Q: The target is a PIN domain-containing protein from Pseudomonadota, and the binder is a nanobody. How does the starting design sit on it?

Target sequence: MNLLLDTCTFLWMIWDEPKIRPAIRKLLIDPDNTLFLSTISLWEATAKYAAGRLEIRAPGPAWRHLVEQRDAHDIRPLLLDETSVAHVETLPFVHKDPFDRLLICQAIEHGLAIVTPDDHIRRYPIKTVWE

Starting nanobody: QVQLVESGGGLVQAGGSLRLSCAASGSISSTNSMGWYRQAPGKQRELVAAISSDGYIHYADSVKGRFTISRDNAKNTVYLQMNSLKPGDTAVYYCNLHLLVDRRIYQYWGQGTQVTVSS

In silico complex, binder last:
């Protein structure tokens, strides 16, 4: 499967948080699956850190630490392309969060399932995985 | 290729109940969302409730606790149980389907069914 992580799932994965249940952990480590992280999620985490709403303990810049952790976990970057943006025109307006809606558009464009606990994202007509 | 047929609208007194149904026919992919929008005269069309093929539900704040959406996946049919109806619920109610096919969302609309709530 080709899997797109949301911001919180990525952070919990690199922090080895127990909030990721065994079934989801098995999915994330399965070598037959390919993991992606959107640059939108990197932006969201970095912005929260800069505003003091997210703690990241690292010897250097927080954004660099996040990128290094992404690479260490064999997670591929996913840049926001213009063809992904176009899907917003047909996306139902379930909620207002622009980060979530852009992430959903990327999942549609690239044929990805989103690994997320967020019920707002799961209400969209897309494939999501969580338990 | 996809057709949506609504039923169950009508005239009801305030405090009453109605049940709307919408049957989808044609090629319906497994990843979809069905729901209901409404439009009162002079107002924009608004989402009332939606249910994903996996059972995840959204309600507009104005209908929470009074309306219940459900679906029968075997019949590709969505239902809206409307209880405690108010004159402000008077609108044309449209069935809606969002269908994920081959990396694209397709949207389909029913013809609409009138709901009139008298005081």

A: The structures and binding outcomes here are all computer predictions, with designs compared by a model's score for the interface and nothing measured. Residues are numbered sequentially along each chain, not by an antibody scheme.

All three binding loops take part. In CDR1, Thr31 and Ser33 rest on the target's Pro125, and Thr31 also meets its Ile126. In CDR2, Tyr56 lies against target Arg122 and Arg123, the backbone of Ile57 hydrogen-bonds to that same Arg123, and His58 touches target Val94. In CDR3, His98 contacts target Pro92 and Pro125, Leu100 and Ile105 share target Ile108, and Arg103 leans on target Gly111.

Q: What does R103L do to the nanobody?

A: Predicted binding is much weaker. Arg103 in CDR3 lies against target Gly111, and with leucine there the model cannot place the nanobody reliably. Leucine is shorter and has no charge or side-chain hydrogen-bond donors, so this position may need arginine's reach or polar tip.

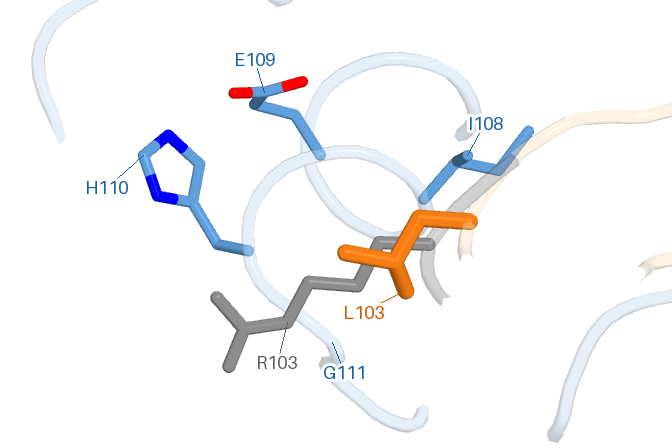
Close-up of R103L, with the old side chain in gray, the new one in orange, and target Ile108, Glu109, His110 and Gly111 in blue. Only one of the repeated predictions is pictured each time, with dashes for its possible hydrogen bonds; the text follows the consensus of the predictions, so the two can differ.

Q: What about I57V, in CDR2?

A: It is predicted to be about neutral, and the parent sequence keeps isoleucine. Both residues hydrogen-bond to target Arg123 through their own backbone, which probably explains why removing a methyl group from the side chain matters so little.

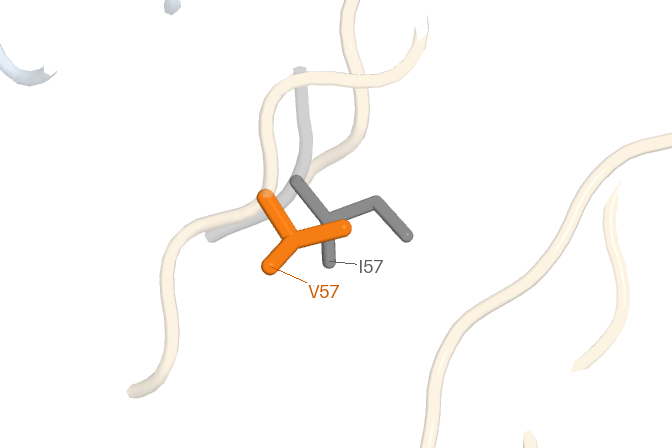
Close-up of I57V, with no target residue near enough to be drawn.

Q: How does the N32F mutant fare?

A: It is inferior by the score. Asn32 in CDR1 only grazes target Pro125, and the mutant has no dependable binding position. A bulky ring might disturb the loop, but so faint a contact does not explain the loss.

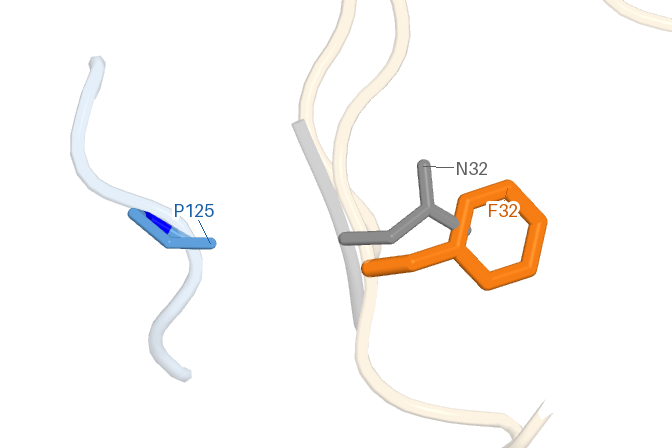
Close-up of N32F with target Pro125.

Q: And Y56D?

A: Predicted affinity decreases. The binder's Tyr56 hydrogen-bonds to target Arg122 and lies against both it and Arg123, whereas the mutant's placement is uncertain. Aspartate might seem a natural partner for two arginines, but its charge apparently cannot replace the reach and flat surface of tyrosine.

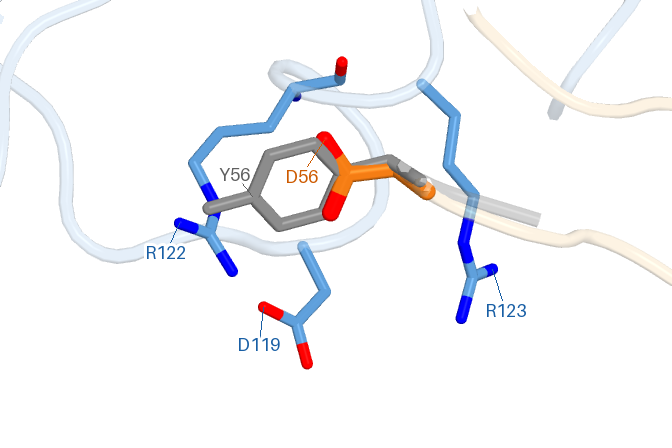
Close-up of Y56D with target Asp119, Arg122 and Arg123.

Q: What happens with S52G?

A: The mutation is predicted to be deleterious. Ser52 in CDR2 brushes target Arg122 and Arg123, and with glycine no convincing complex emerges. Little direct contact is at stake, so the cost may come from making the loop more flexible.

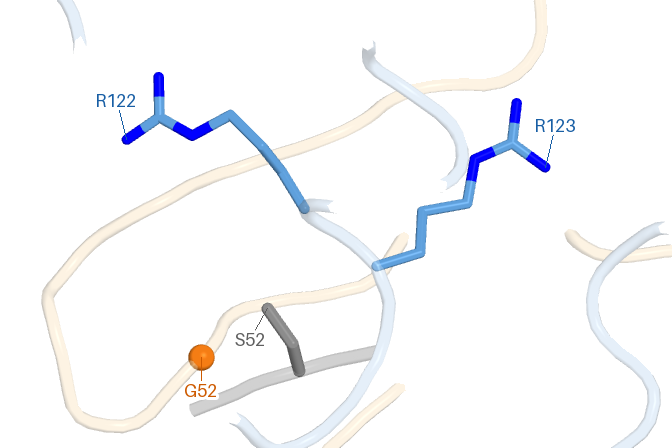
Close-up of S52G with target Arg122 and Arg123.

Q: How does I105T, in CDR3, compare with the parent sequence?

A: Its predicted binding is weaker. The binder's Ile105 makes a hydrophobic contact with target Ile108, and the threonine mutant cannot be positioned with confidence. A smaller side chain bearing a hydroxyl is probably a poor match for that nonpolar surface.

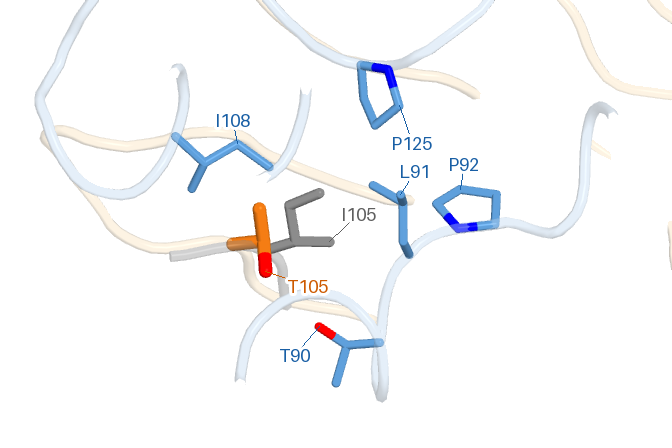
Close-up of I105T with target Thr90, Leu91, Pro92, Ile108 and Pro125.

Q: What is the effect of L100V?

A: It lowers predicted affinity. Leu100 in CDR3 also rests on target Ile108, and valine leaves the modelled arrangement in doubt. Valine is still hydrophobic, but it is shorter and branches closer to the backbone, which suggests that length and shape count here.

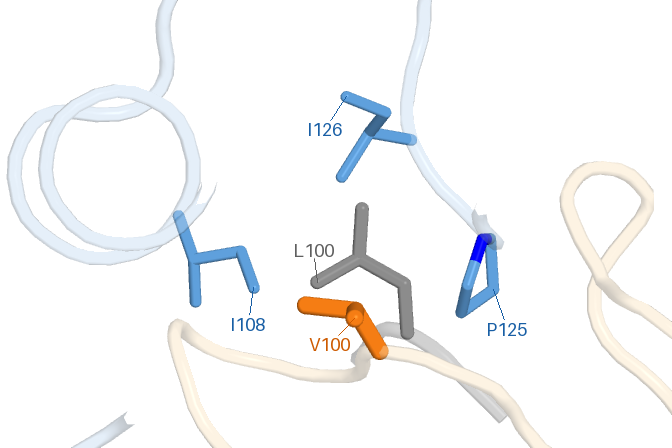
Close-up of L100V with target Ile108, Pro125 and Ile126.

Q: What does R103H give?

A: A mutant that is inferior to the parent sequence by the score. No trustworthy interface remains to compare with the arginine's contact on target Gly111. Histidine is polar but shorter and mostly uncharged, so polarity alone seems insufficient at this CDR3 position.

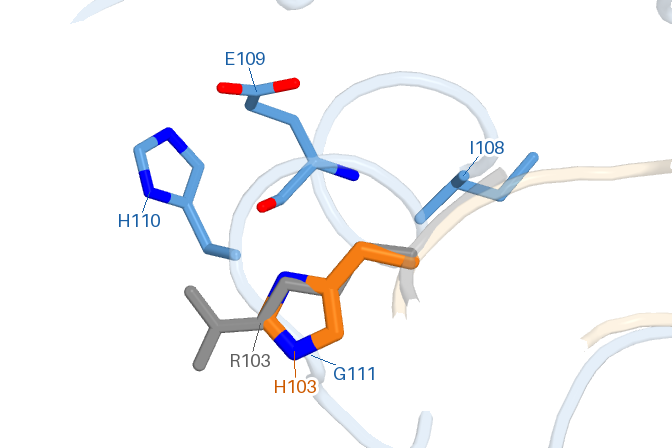
Close-up of R103H with target Ile108, Glu109, His110 and Gly111.

Q: And R104F, one residue along?

A: Binding is predicted to be weaker. The binder's Arg104 only skims target His87 and Ile108, and with phenylalanine the model is unsure where the nanobody sits. The mutation trades a flexible, charged side chain for a hydrophobic ring, but the contacts do not show why that hurts.

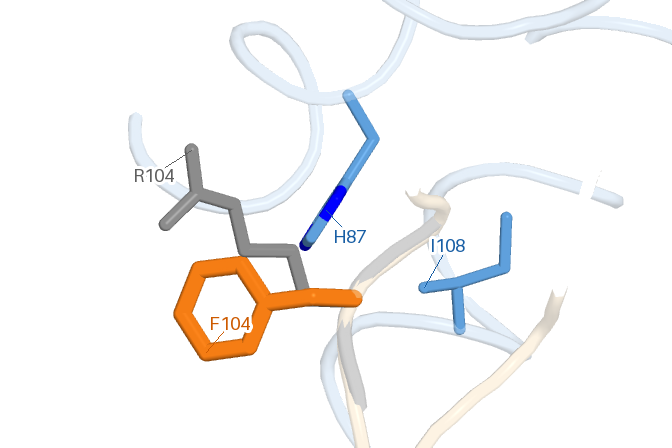
Close-up of R104F with target His87 and Ile108.

Q: How does Y56W turn out?

A: It is predicted to be deleterious. The tyrosine's contacts with target Arg122 and Arg123 give way to a poorly defined complex. Tryptophan is aromatic but larger, and it lacks the hydroxyl. Taken with Y56D, this suggests that the site suits tyrosine's particular combination of ring size and hydrogen bonding.

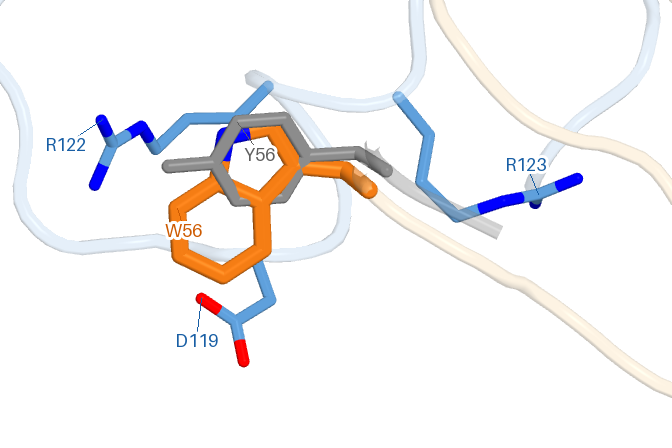
Close-up of Y56W with target Asp119, Arg122 and Arg123.

Q: What about H58G?

A: Predicted binding is stronger, and this mutant becomes the parent sequence. His58 in CDR2 lies against target Val94, while glycine gives up that contact and just brushes target Arg123. Meanwhile the binder's Ser52 comes to rest against that arginine. Removing the ring may let CDR2 settle more closely on the target, so an existing contact is not always worth keeping.

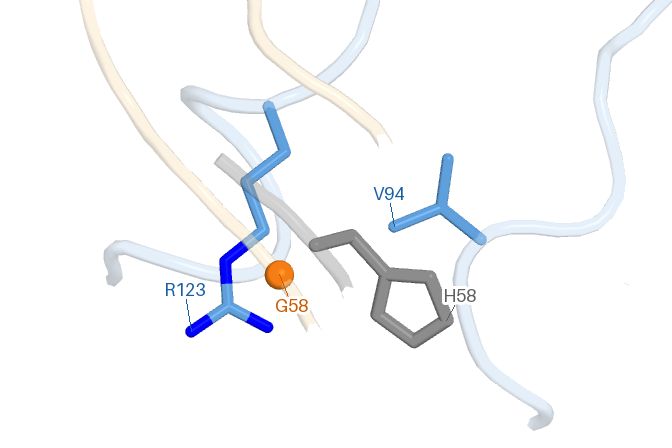
Close-up of H58G with target Val94 and Arg123.

Q: With H58G in place, what does S33G do?

A: Predicted affinity decreases, so serine stays. Ser33 in CDR1 sits against target Pro125, which glycine hardly reaches. New contacts do appear: binder Tyr37 hydrogen-bonds to the backbone of target Phe93, binder Leu47 meets target Val94, and binder Ile105 meets target Pro92. They apparently fail to offset the lost contact or a looser CDR1.

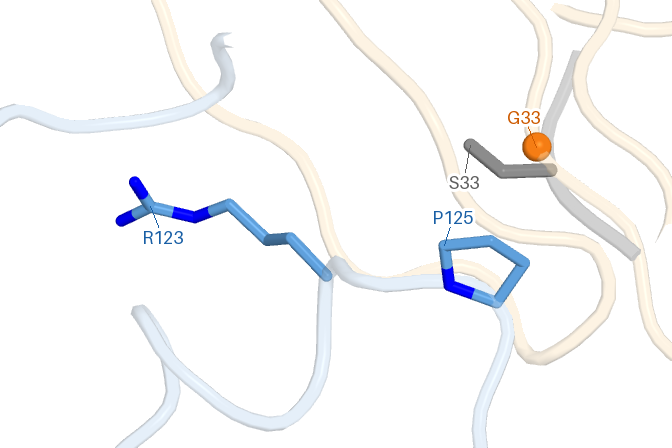
Close-up of S33G with target Arg123 and Pro125.

Q: How does the H98S mutant fare?

A: It is far superior by the score, making H58G+H98S the parent sequence. Serine at this CDR3 position keeps the histidine's contacts with target Pro92 and Pro125, and the gains lie elsewhere. Binder Ser33 now hydrogen-bonds to the backbone of target Arg123, Leu47 in the nanobody framework rests on target Val94, and binder Ile105 reaches target Pro125. A plausible reading is that histidine holds the surfaces apart, while a smaller residue lets them close around the prolines.

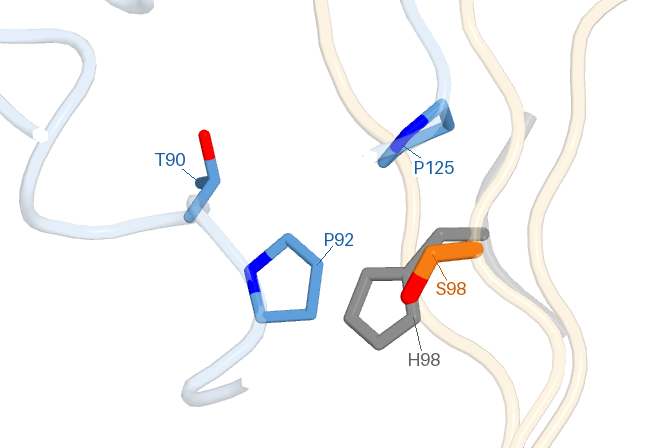
Close-up of H98S with target Thr90, Pro92 and Pro125.

Q: What does I105N do in that background?

A: Predicted affinity decreases sharply. In the parent sequence, Ile105 now nestles against target Thr90, Ile108 and Pro125, but asparagine yields no reliable complex. Its amide would probably have to shed water in a largely nonpolar patch without finding good hydrogen-bond partners.

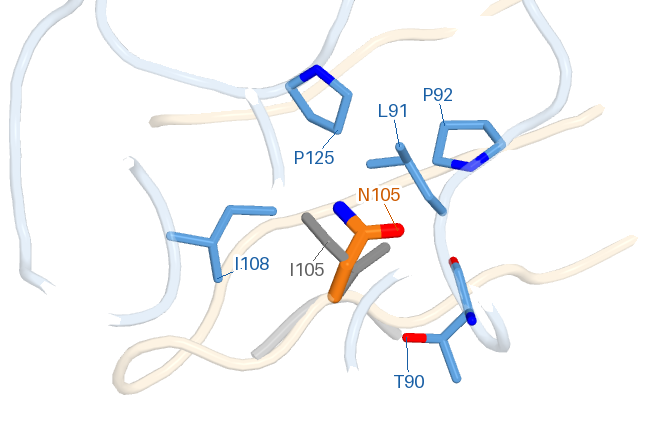
Close-up of I105N with target Thr90, Leu91, Pro92, Ile108 and Pro125.

Q: And R103S?

A: The mutant has weaker predicted binding. In the current parent sequence, Arg103 hydrogen-bonds to the backbone of target Glu109 as well as touching target Gly111. Serine loses both and bonds to the backbone of target Ile108 instead. Since leucine, histidine and serine all fall short, arginine's length and charged tip may matter together.

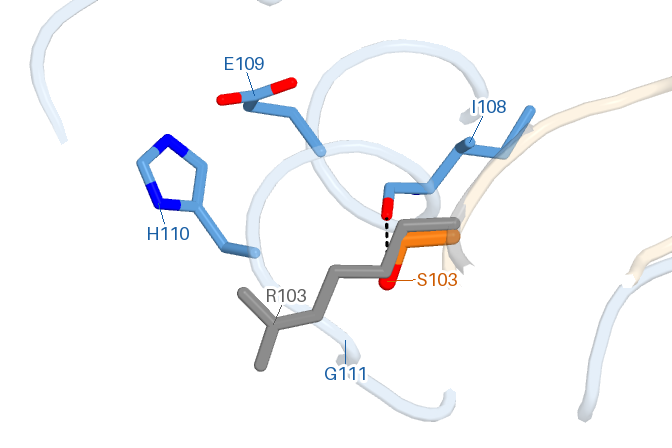
Close-up of R103S with target Ile108, Glu109, His110 and Gly111.

Q: What is the outcome for I105Q?

A: It is predicted to be strongly deleterious. Where isoleucine covers target Thr90, Ile108 and Pro125, glutamine leaves the model without a clear binding mode. Being longer than asparagine is no rescue. Threonine, asparagine and glutamine together point to a need for a hydrophobic side chain here.

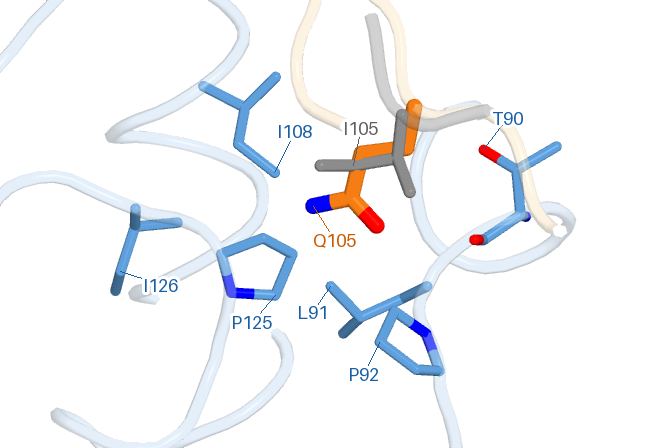
Close-up of I105Q with target Thr90, Leu91, Pro92, Ile108, Pro125 and Ile126.

Q: How does N32T, in CDR1, compare?

A: By the score it is inferior, and the parent sequence keeps asparagine. Both residues make only glancing contact with target Pro125, so the interface offers no explanation. Given the N32F result as well, asparagine may help to shape the loop.

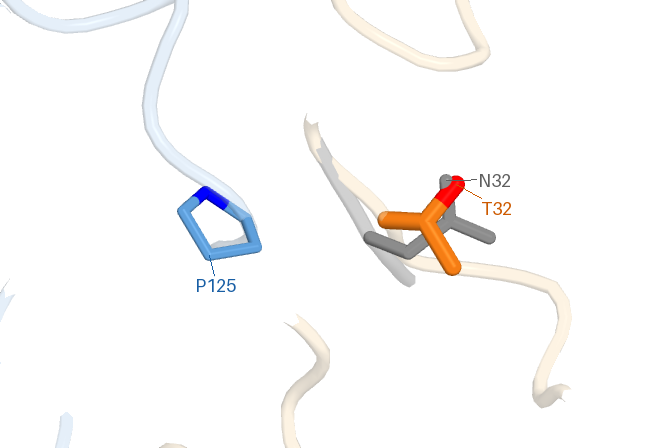
Close-up of N32T with target Pro125.

Q: What happens with S33T?

A: Predicted affinity increases, and the mutation is carried forward. Like serine, threonine in this CDR1 position hydrogen-bonds to the backbone of target Arg123 and lies against target Pro125, so the contacts alone do not explain the gain. Its extra methyl group may fill space or steady the loop, and either would fit the loss seen with glycine.

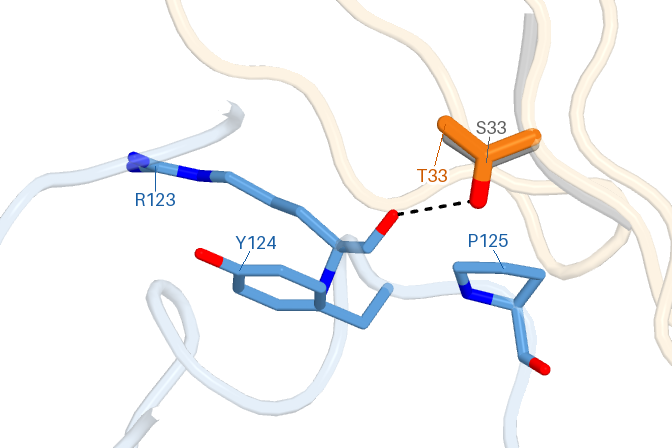
Close-up of S33T with target Arg123, Tyr124 and Pro125.

Q: Which design is best overall?

A: The mutant S33T+H58G+H98S. Its predicted binding is much stronger than the starting design's, and its interface is modelled with confidence, although whether it really binds is unknown.

Final nanobody: QVQLVESGGGLVQAGGSLRLSCAASGSISSTNTMGWYRQAPGKQRELVAAISSDGYIGYADSVKGRFTISRDNAKNTVYLQMNSLKPGDTAVYYCNLSLLVDRRIYQYWGQGTQVTVSS

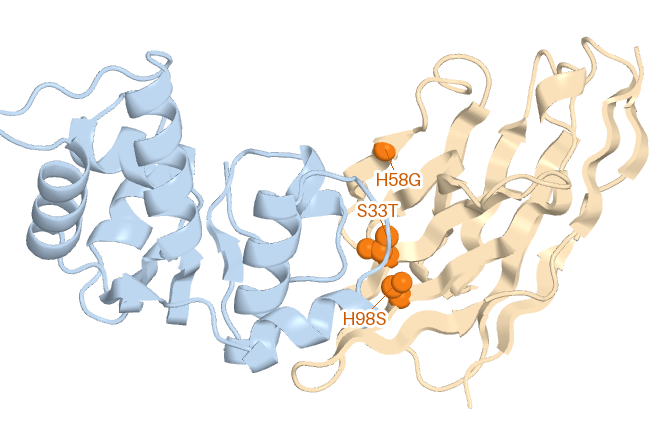
The whole final complex, with the target in pale blue, the binder in pale orange, and the side chains changed by S33T+H58G+H98S as orange spheres.

Q: So what does this target want from a binder?

A: The predictions favor close, largely nonpolar contact with the target's Pro92, Val94, Ile108, Pro125 and Ile126. On the binder, that means hydrophobic side chains with enough reach at Leu100 and Ile105, supported by Thr31 and the framework's Leu47.

Polar contacts surround that patch. The target's Arg122 and Arg123 suit a tyrosine at binder position 56, with Ser52 and the Ile57 backbone alongside it. The target's backbone also offers hydrogen bonds, from Arg123 to binder Thr33, from Phe93 to binder Tyr37, and from Thr90 to binder Gln107. Among the residues compared, threonine is favored at binder position 33, and the long, charged arginine at position 103, beside target Gly111.

Small residues are favored over histidine at binder positions 58 and 98, glycine and serine respectively, probably because they let neighboring residues reach the target. That does not extend to glycine at binder positions 33 or 52. The predictions also argue against polar residues at 105, a shorter side chain at 100, aspartate or tryptophan at 56, and assuming that the binder's Asn32 and Arg104 are free to change just because they make so little contact.